# A minibinder on the loops of a pneumococcal exodeoxyribonuclease

The surface our binder covers is mostly loops, with a few helical stretches among them, and it is rich in polar and charged side chains. It belongs to the exodeoxyribonuclease of Streptococcus pneumoniae serotype 4. Against it sits a minibinder of 94 residues, which meets the target mainly through its strands and their connecting loops.

Here is the target, which may be one domain of the full protein: MKLISWNIDSLNAALTSDSARAKLSQEVLQTLVAENADIIAIQETKLSAKGPTKKHVEILEELFPGYENTWRSSQEPARKGYAGTMFLYKKELTPTISFPEIGAPSTMDLEGRIITLEFDAFFVTQVYTPNAGDGLKRLEERQVWDAKYAEYLAELDKEKPVLATGDYNVAHNEIDLANPASNRRSPGFTDEERAGFTNLLATGFTDTFRHVHGDVPERYTWWAQRSKTSKINNTGWRIDYWLTSNRIADKVTKSDMIDSGARQDHTPIVLEIDL

And here is the starting binder: MSELFEKLVEKMGKLGFEVNRSNPDFITFVREVDGKLQIYFVFLFFENGKVLLEEDAYGDDEELIKSEKFQKLLEKAKKIVKEFAKELEEELKQ

No experiment stands behind what follows: the structures and affinities are all predictions. At each step, a script makes one substitution in the current lead, meaning the best design so far, and we compare the two.

## The sheet facing target D9 and K46

We begin on the binder's third strand with F41E, and predicted affinity is higher. The phenylalanine only grazes target R21, whereas the glutamate forms a salt bridge with target K46. It also lies near the like charge of target D9, so presumably pairing with the lysine outweighs that repulsion.

Other binder residues adjust. P24 comes against target D134, F26 gains contact with target D9 and leaves Q225, and D25 loses its hydrogen bond to the backbone of target R226. This design becomes the current lead, and we carry E41 forward.

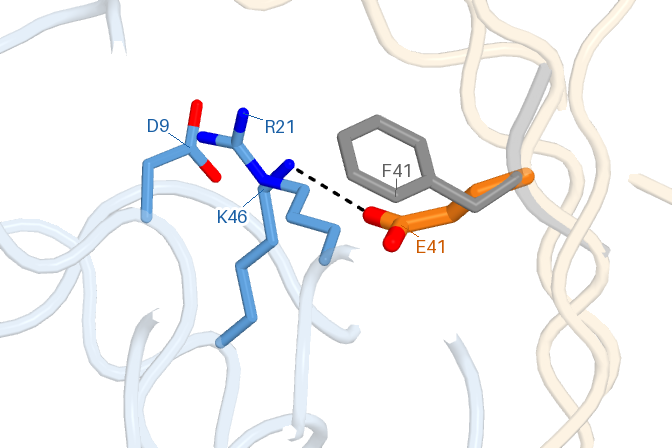
F41E is shown with target D9, R21 and K46, with the old side chain in gray, the new one in orange and the target's residues in blue. Each close-up shows one of several predicted models, with close polar atoms joined by dashes; the text goes by what most predictions agree on, which may be fewer bonds.

## Strand 1, the loop after it and strand 3

On the binder's first strand, N20Q leaves predicted affinity about the same. The asparagine rests against target R79 and Y82 and hydrogen-bonds to the backbone of target K80. Glutamine, one methylene longer, keeps that bond and the tyrosine contact but leaves R79. Binder D25 regains its bond to the R226 backbone, while binder V30 loses touch with target K80. It looks like an even trade, and we keep the asparagine.

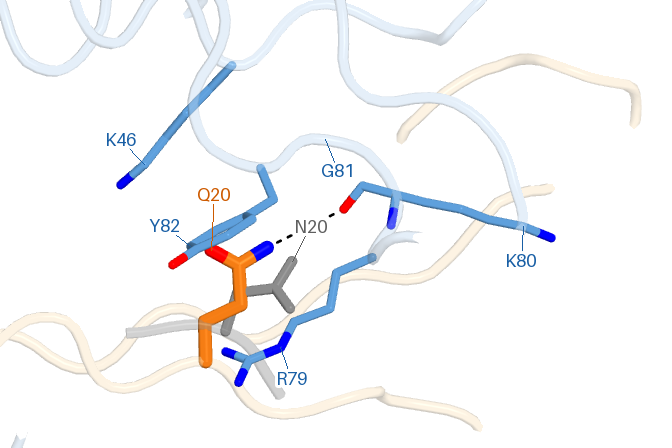
N20Q is shown with target K46, R79, K80, G81 and Y82.

In the following loop, P24N makes no appreciable difference to predicted affinity. Proline lies against target D134, which the asparagine hardly reaches. Binder N20 picks up hydrogen bonds with target R79 and G81, and the contact between binder V30 and target K80 is lost. These shifts may offset each other, and the current lead stands.

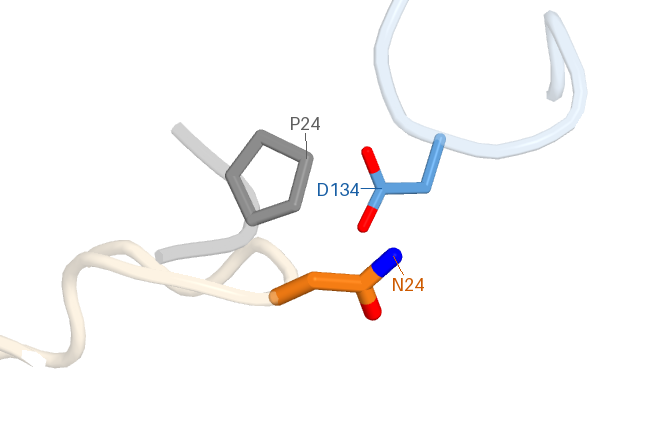
P24N is shown beside target D134.

Next door, with N23Q, predicted affinity is essentially unchanged. The asparagine has no lasting partner, but glutamine reaches target W222 and hydrogen-bonds to target D265. Meanwhile, binder D25 exchanges its salt bridge with target R226 for hydrogen bonds to the backbone of Q225 and R226, and binder D60 loses its bond to target N12. Losses elsewhere may be cancelling a local gain, so it pays to read the whole interface. N23 stays.

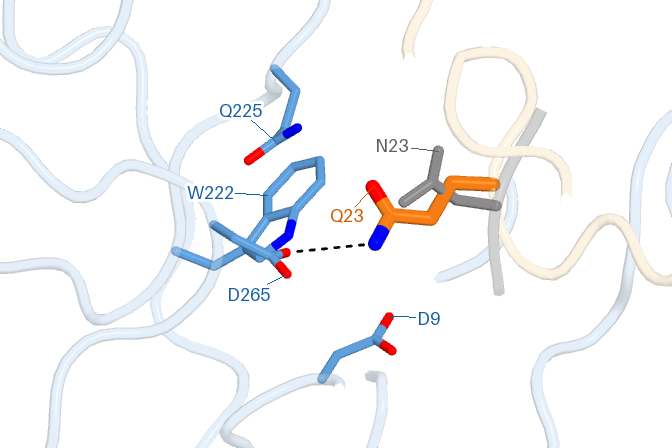
N23Q is shown with target D9, W222, Q225 and D265.

The step L44Q, on the third strand, gives a similar predicted affinity to the current lead. Leucine and glutamine both merely brush target Q225 and R226, which may be why polarity matters little here. Binder D25 recovers its bond to the R226 backbone, binder F26 meets target R21 and Q225, and binder P24 leaves target D134. We retain the leucine.

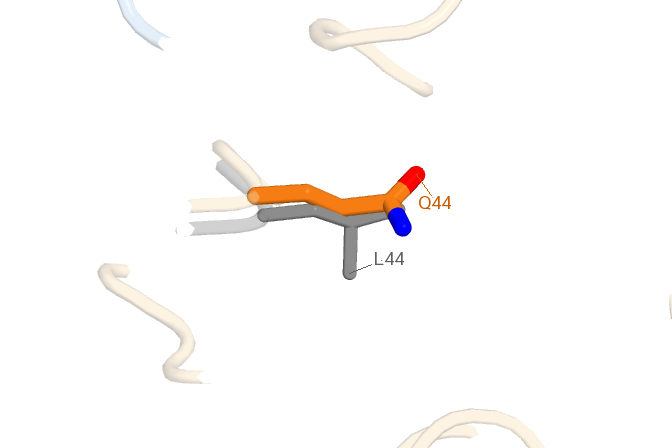
L44Q is shown with no target residue close enough to be drawn.

Back in the loop, we come to the binder's own R21. With R21L, predicted affinity holds steady. The arginine forms a salt bridge with target D134, and the leucine finds no regular partner. Why is there no evident cost? Perhaps this pair gains little over the interactions each charge could make with water. The substitution is not carried forward.

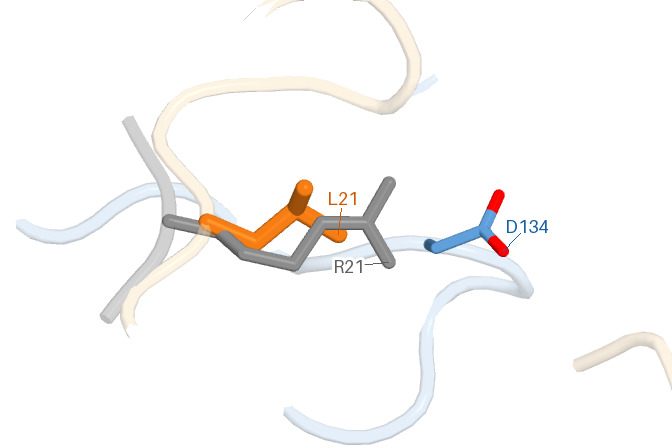
Binder substitution R21L is shown beside target D134.

## The contacts around target R79, Q225 and K50

N20L puts a hydrophobic side chain on the first strand, and predicted affinity stays level. Leucine cannot make the asparagine's hydrogen bond to the backbone of target K80, but it fits against target R79, G81 and Y82. Binder F26 gains contact with target R21, while binder P24 and V30 lose theirs with D134 and K80. The hydrogen bond appears dispensable, and the current lead is unchanged.

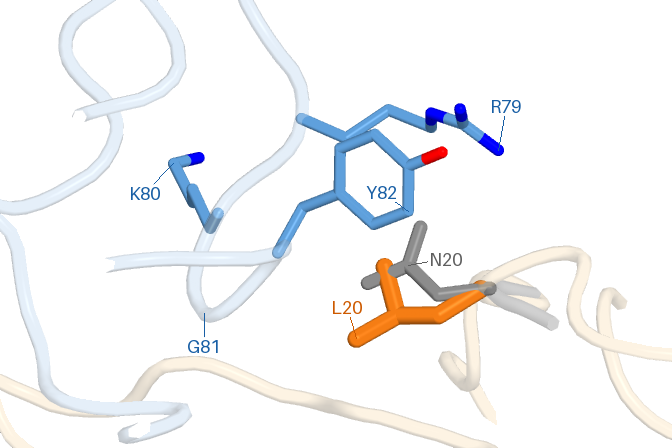
N20L is shown with target R79, K80, G81 and Y82.

On the third strand, F45Y brings no clear change in predicted affinity. The phenylalanine lies along target Q225, R226 and K228, whose long side chains offer methylene groups to an aromatic ring. Tyrosine adds a hydrogen bond to Q225 and touches S227 in place of R226, while binder P24 leaves target D134. The new bond may only repay the cost of taking polar groups out of water. F45 stays.

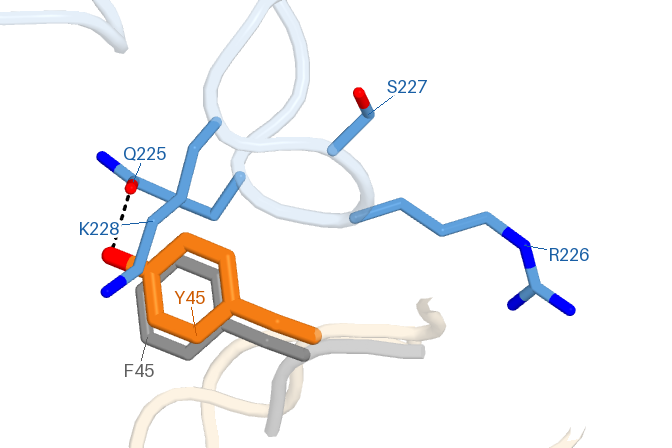
F45Y is shown with target Q225, R226, S227 and K228.

R21G removes a side chain from the binder's loop altogether, and predicted affinity is much the same. The salt bridge to target D134 disappears, and glycine only skims target R79 and Y82. Together with the leucine result, this suggests that the bridge contributes little. We continue with the same lead.

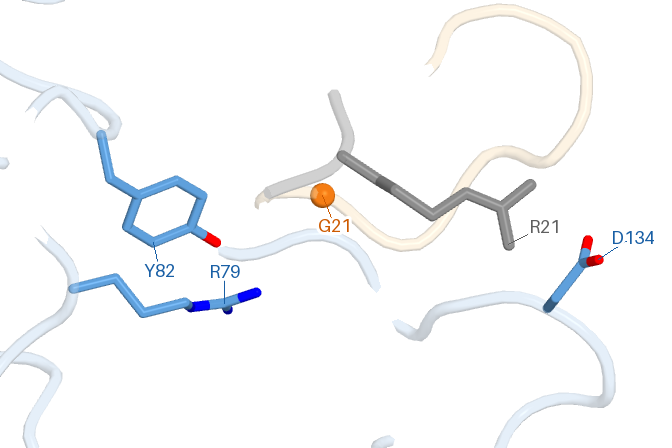
Binder substitution R21G is shown with target R79, Y82 and D134.

In the loop between the second and third strands, G35V leaves predicted affinity where it was. Glycine is just within reach of target S48 and K50, and valine makes firmer contact with K50. Leaning on a flexible lysine probably buries too little surface to matter, and the glycine remains.

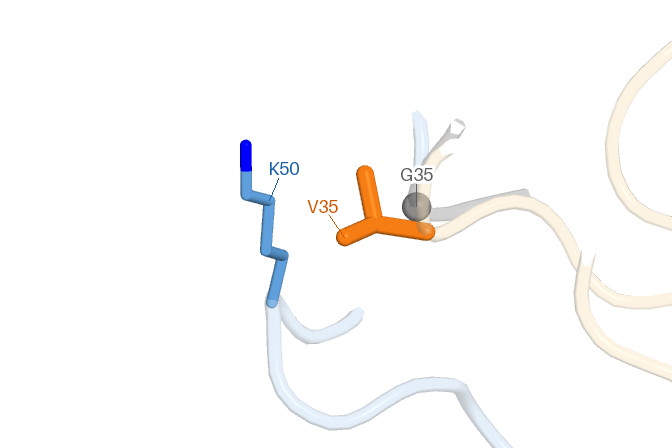
G35V is shown beside target K50.

With N20V on the first strand, predicted affinity is comparable to the current lead's. The short, branched valine keeps contact with target R79 but loses Y82 and the hydrogen bond to the K80 backbone. Binder V30 also parts from K80. Since asparagine, glutamine, leucine and valine all fare alike, this position seems tolerant. We keep N20.

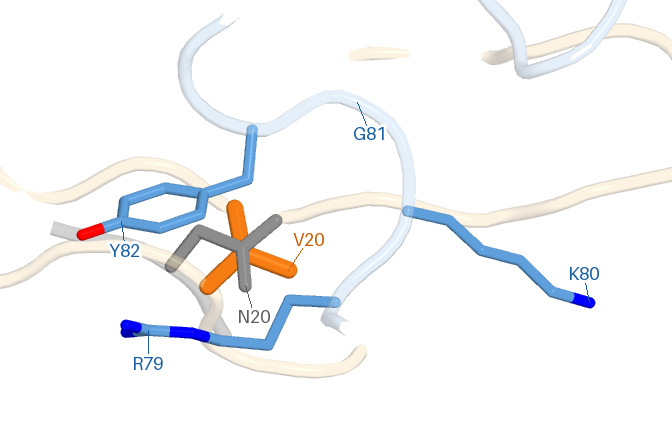
N20V is shown with target R79, K80, G81 and Y82.

## The face of strands 2 and 3

F43W enlarges an aromatic ring on the third strand, without appreciably moving predicted affinity. Tryptophan touches target R21 and Q225, just as phenylalanine does, so the extra bulk finds no new partner. Elsewhere, binder P24 loses contact with target D134, and binder F45 with target R226. The phenylalanine stays.

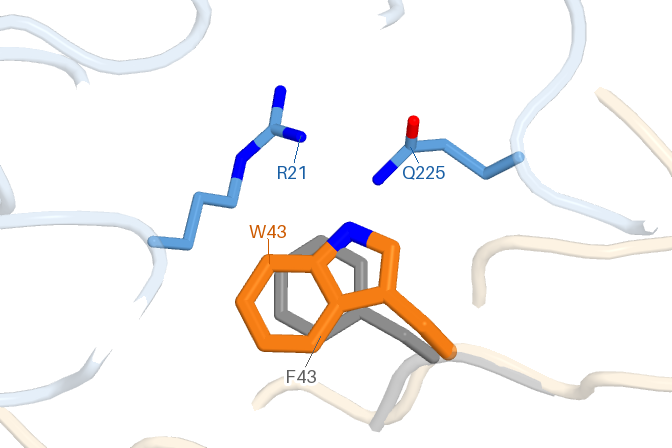
F43W is shown with target R21 and Q225.

On the second strand, the substitution F26K gives higher predicted affinity. In the current lead, the phenylalanine sits against target D9, offering a nonpolar ring to a carboxylate. Lysine instead forms salt bridges with target D9 and D265. That pairing apparently outweighs both the nearby positive charge of target R21 and the loss of binder P24's contact with target D134.

Recall that binder E41 also lies near target D9. The lysine may ease that crowding of negative charge, although we never see it without E41. This design, carrying both K26 and E41, is now the current lead.

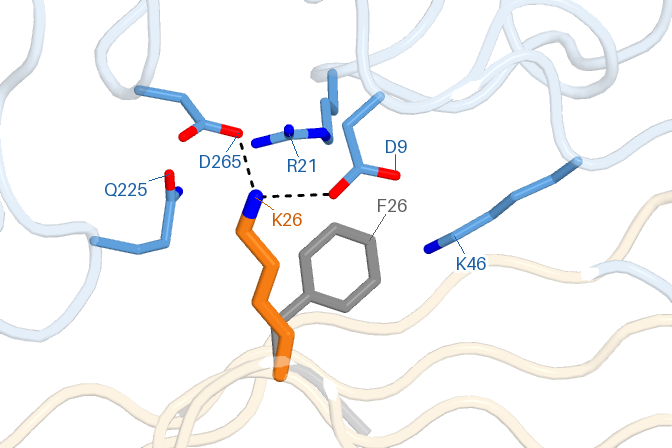
F26K is shown with target D9, R21, K46, Q225 and D265.

F45Y comes up again in this new background, and predicted affinity is about equal to the current lead's. Here the phenylalanine touches target Q225 and K228. Tyrosine keeps both and adds R226, this time without the hydrogen bond to Q225. Either ring seems to suit this spot on the third strand, and F45 is retained.

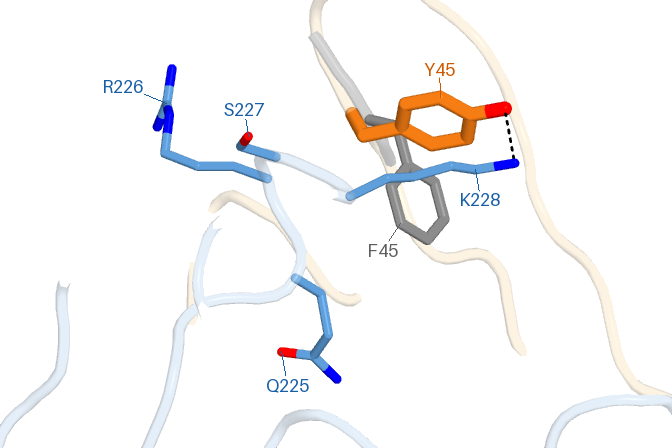
F45Y is shown with target Q225, R226, S227 and K228.

Near the start of the same strand, we take the step L37F, and predicted affinity is lower. Leucine nestles against target L47, S48 and G81. Phenylalanine keeps those partners and also reaches target K80, while binder E32 stops lying against that lysine. The contacts alone do not settle the cause, but the larger, stiffer ring may fit less well or displace its neighbor. The leucine is kept.

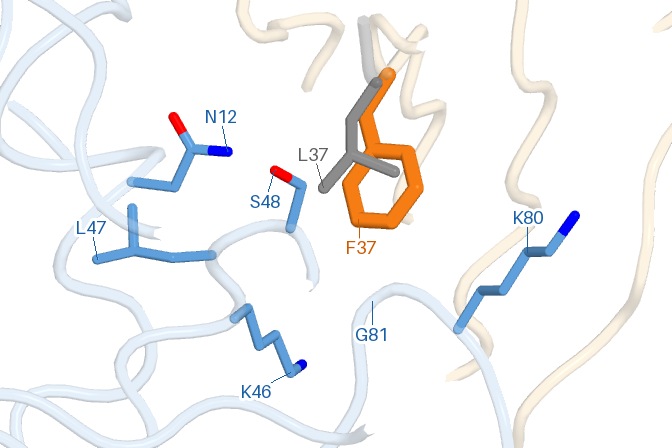
L37F is shown with target N12, K46, L47, S48, K80 and G81.

## The interface as a whole

The best design is the starting binder with F41E and F26K, and its predicted affinity is far higher than at the start. Its interface is modelled with confidence.

Here is its sequence: MSELFEKLVEKMGKLGFEVNRSNPDKITFVREVDGKLQIYEVFLFFENGKVLLEEDAYGDDEELIKSEKFQKLLEKAKKIVKEFAKELEEELKQ

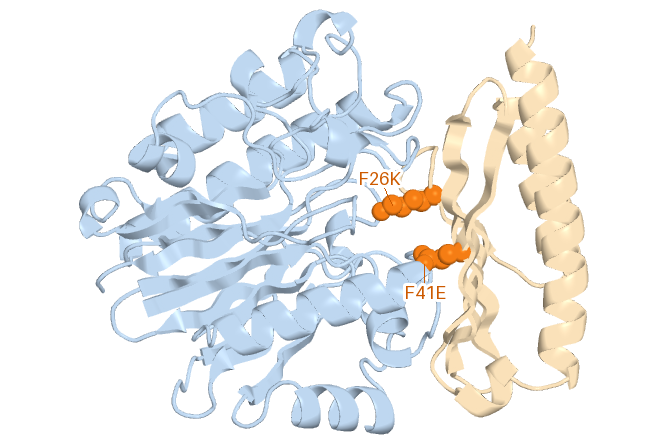
The final complex is shown with the target in pale blue, the binder in pale orange and the side chains changed by F26K and F41E as orange spheres.

So what does this target want from a binder? Above all, the predictions favor complementary charge on the sheet: a positive side chain at binder position 26 for target D9 and D265, and a negative one at position 41 for target K46. Both do better than the phenylalanines they replace, even with a like charge nearby.

The predictions also favor leucine over phenylalanine at binder position 37, against target L47, S48 and G81. Aromatic rings at binder positions 43 and 45 lie along target R21 and along Q225 and K228, respectively, with no evident benefit from enlarging them.

Other contacts support the modelled interface, though no step tests them directly. Binder F46 makes a backbone hydrogen bond with target R226. Binder D25, E32, E54 and E62 pair with target R226, K80, K228 and K55, in that order, and binder D56, Y58 and D60 hydrogen-bond to the target's stretch from S10 to S19.

Binder positions 20, 21, 23, 24, 35 and 44 accept the substitutions tried with little change in predicted affinity, even when contacts come and go. What the predictions suggest avoiding is a bulky ring at position 37, and a nonpolar ring at position 26 or 41, where the target offers a charge to be paired.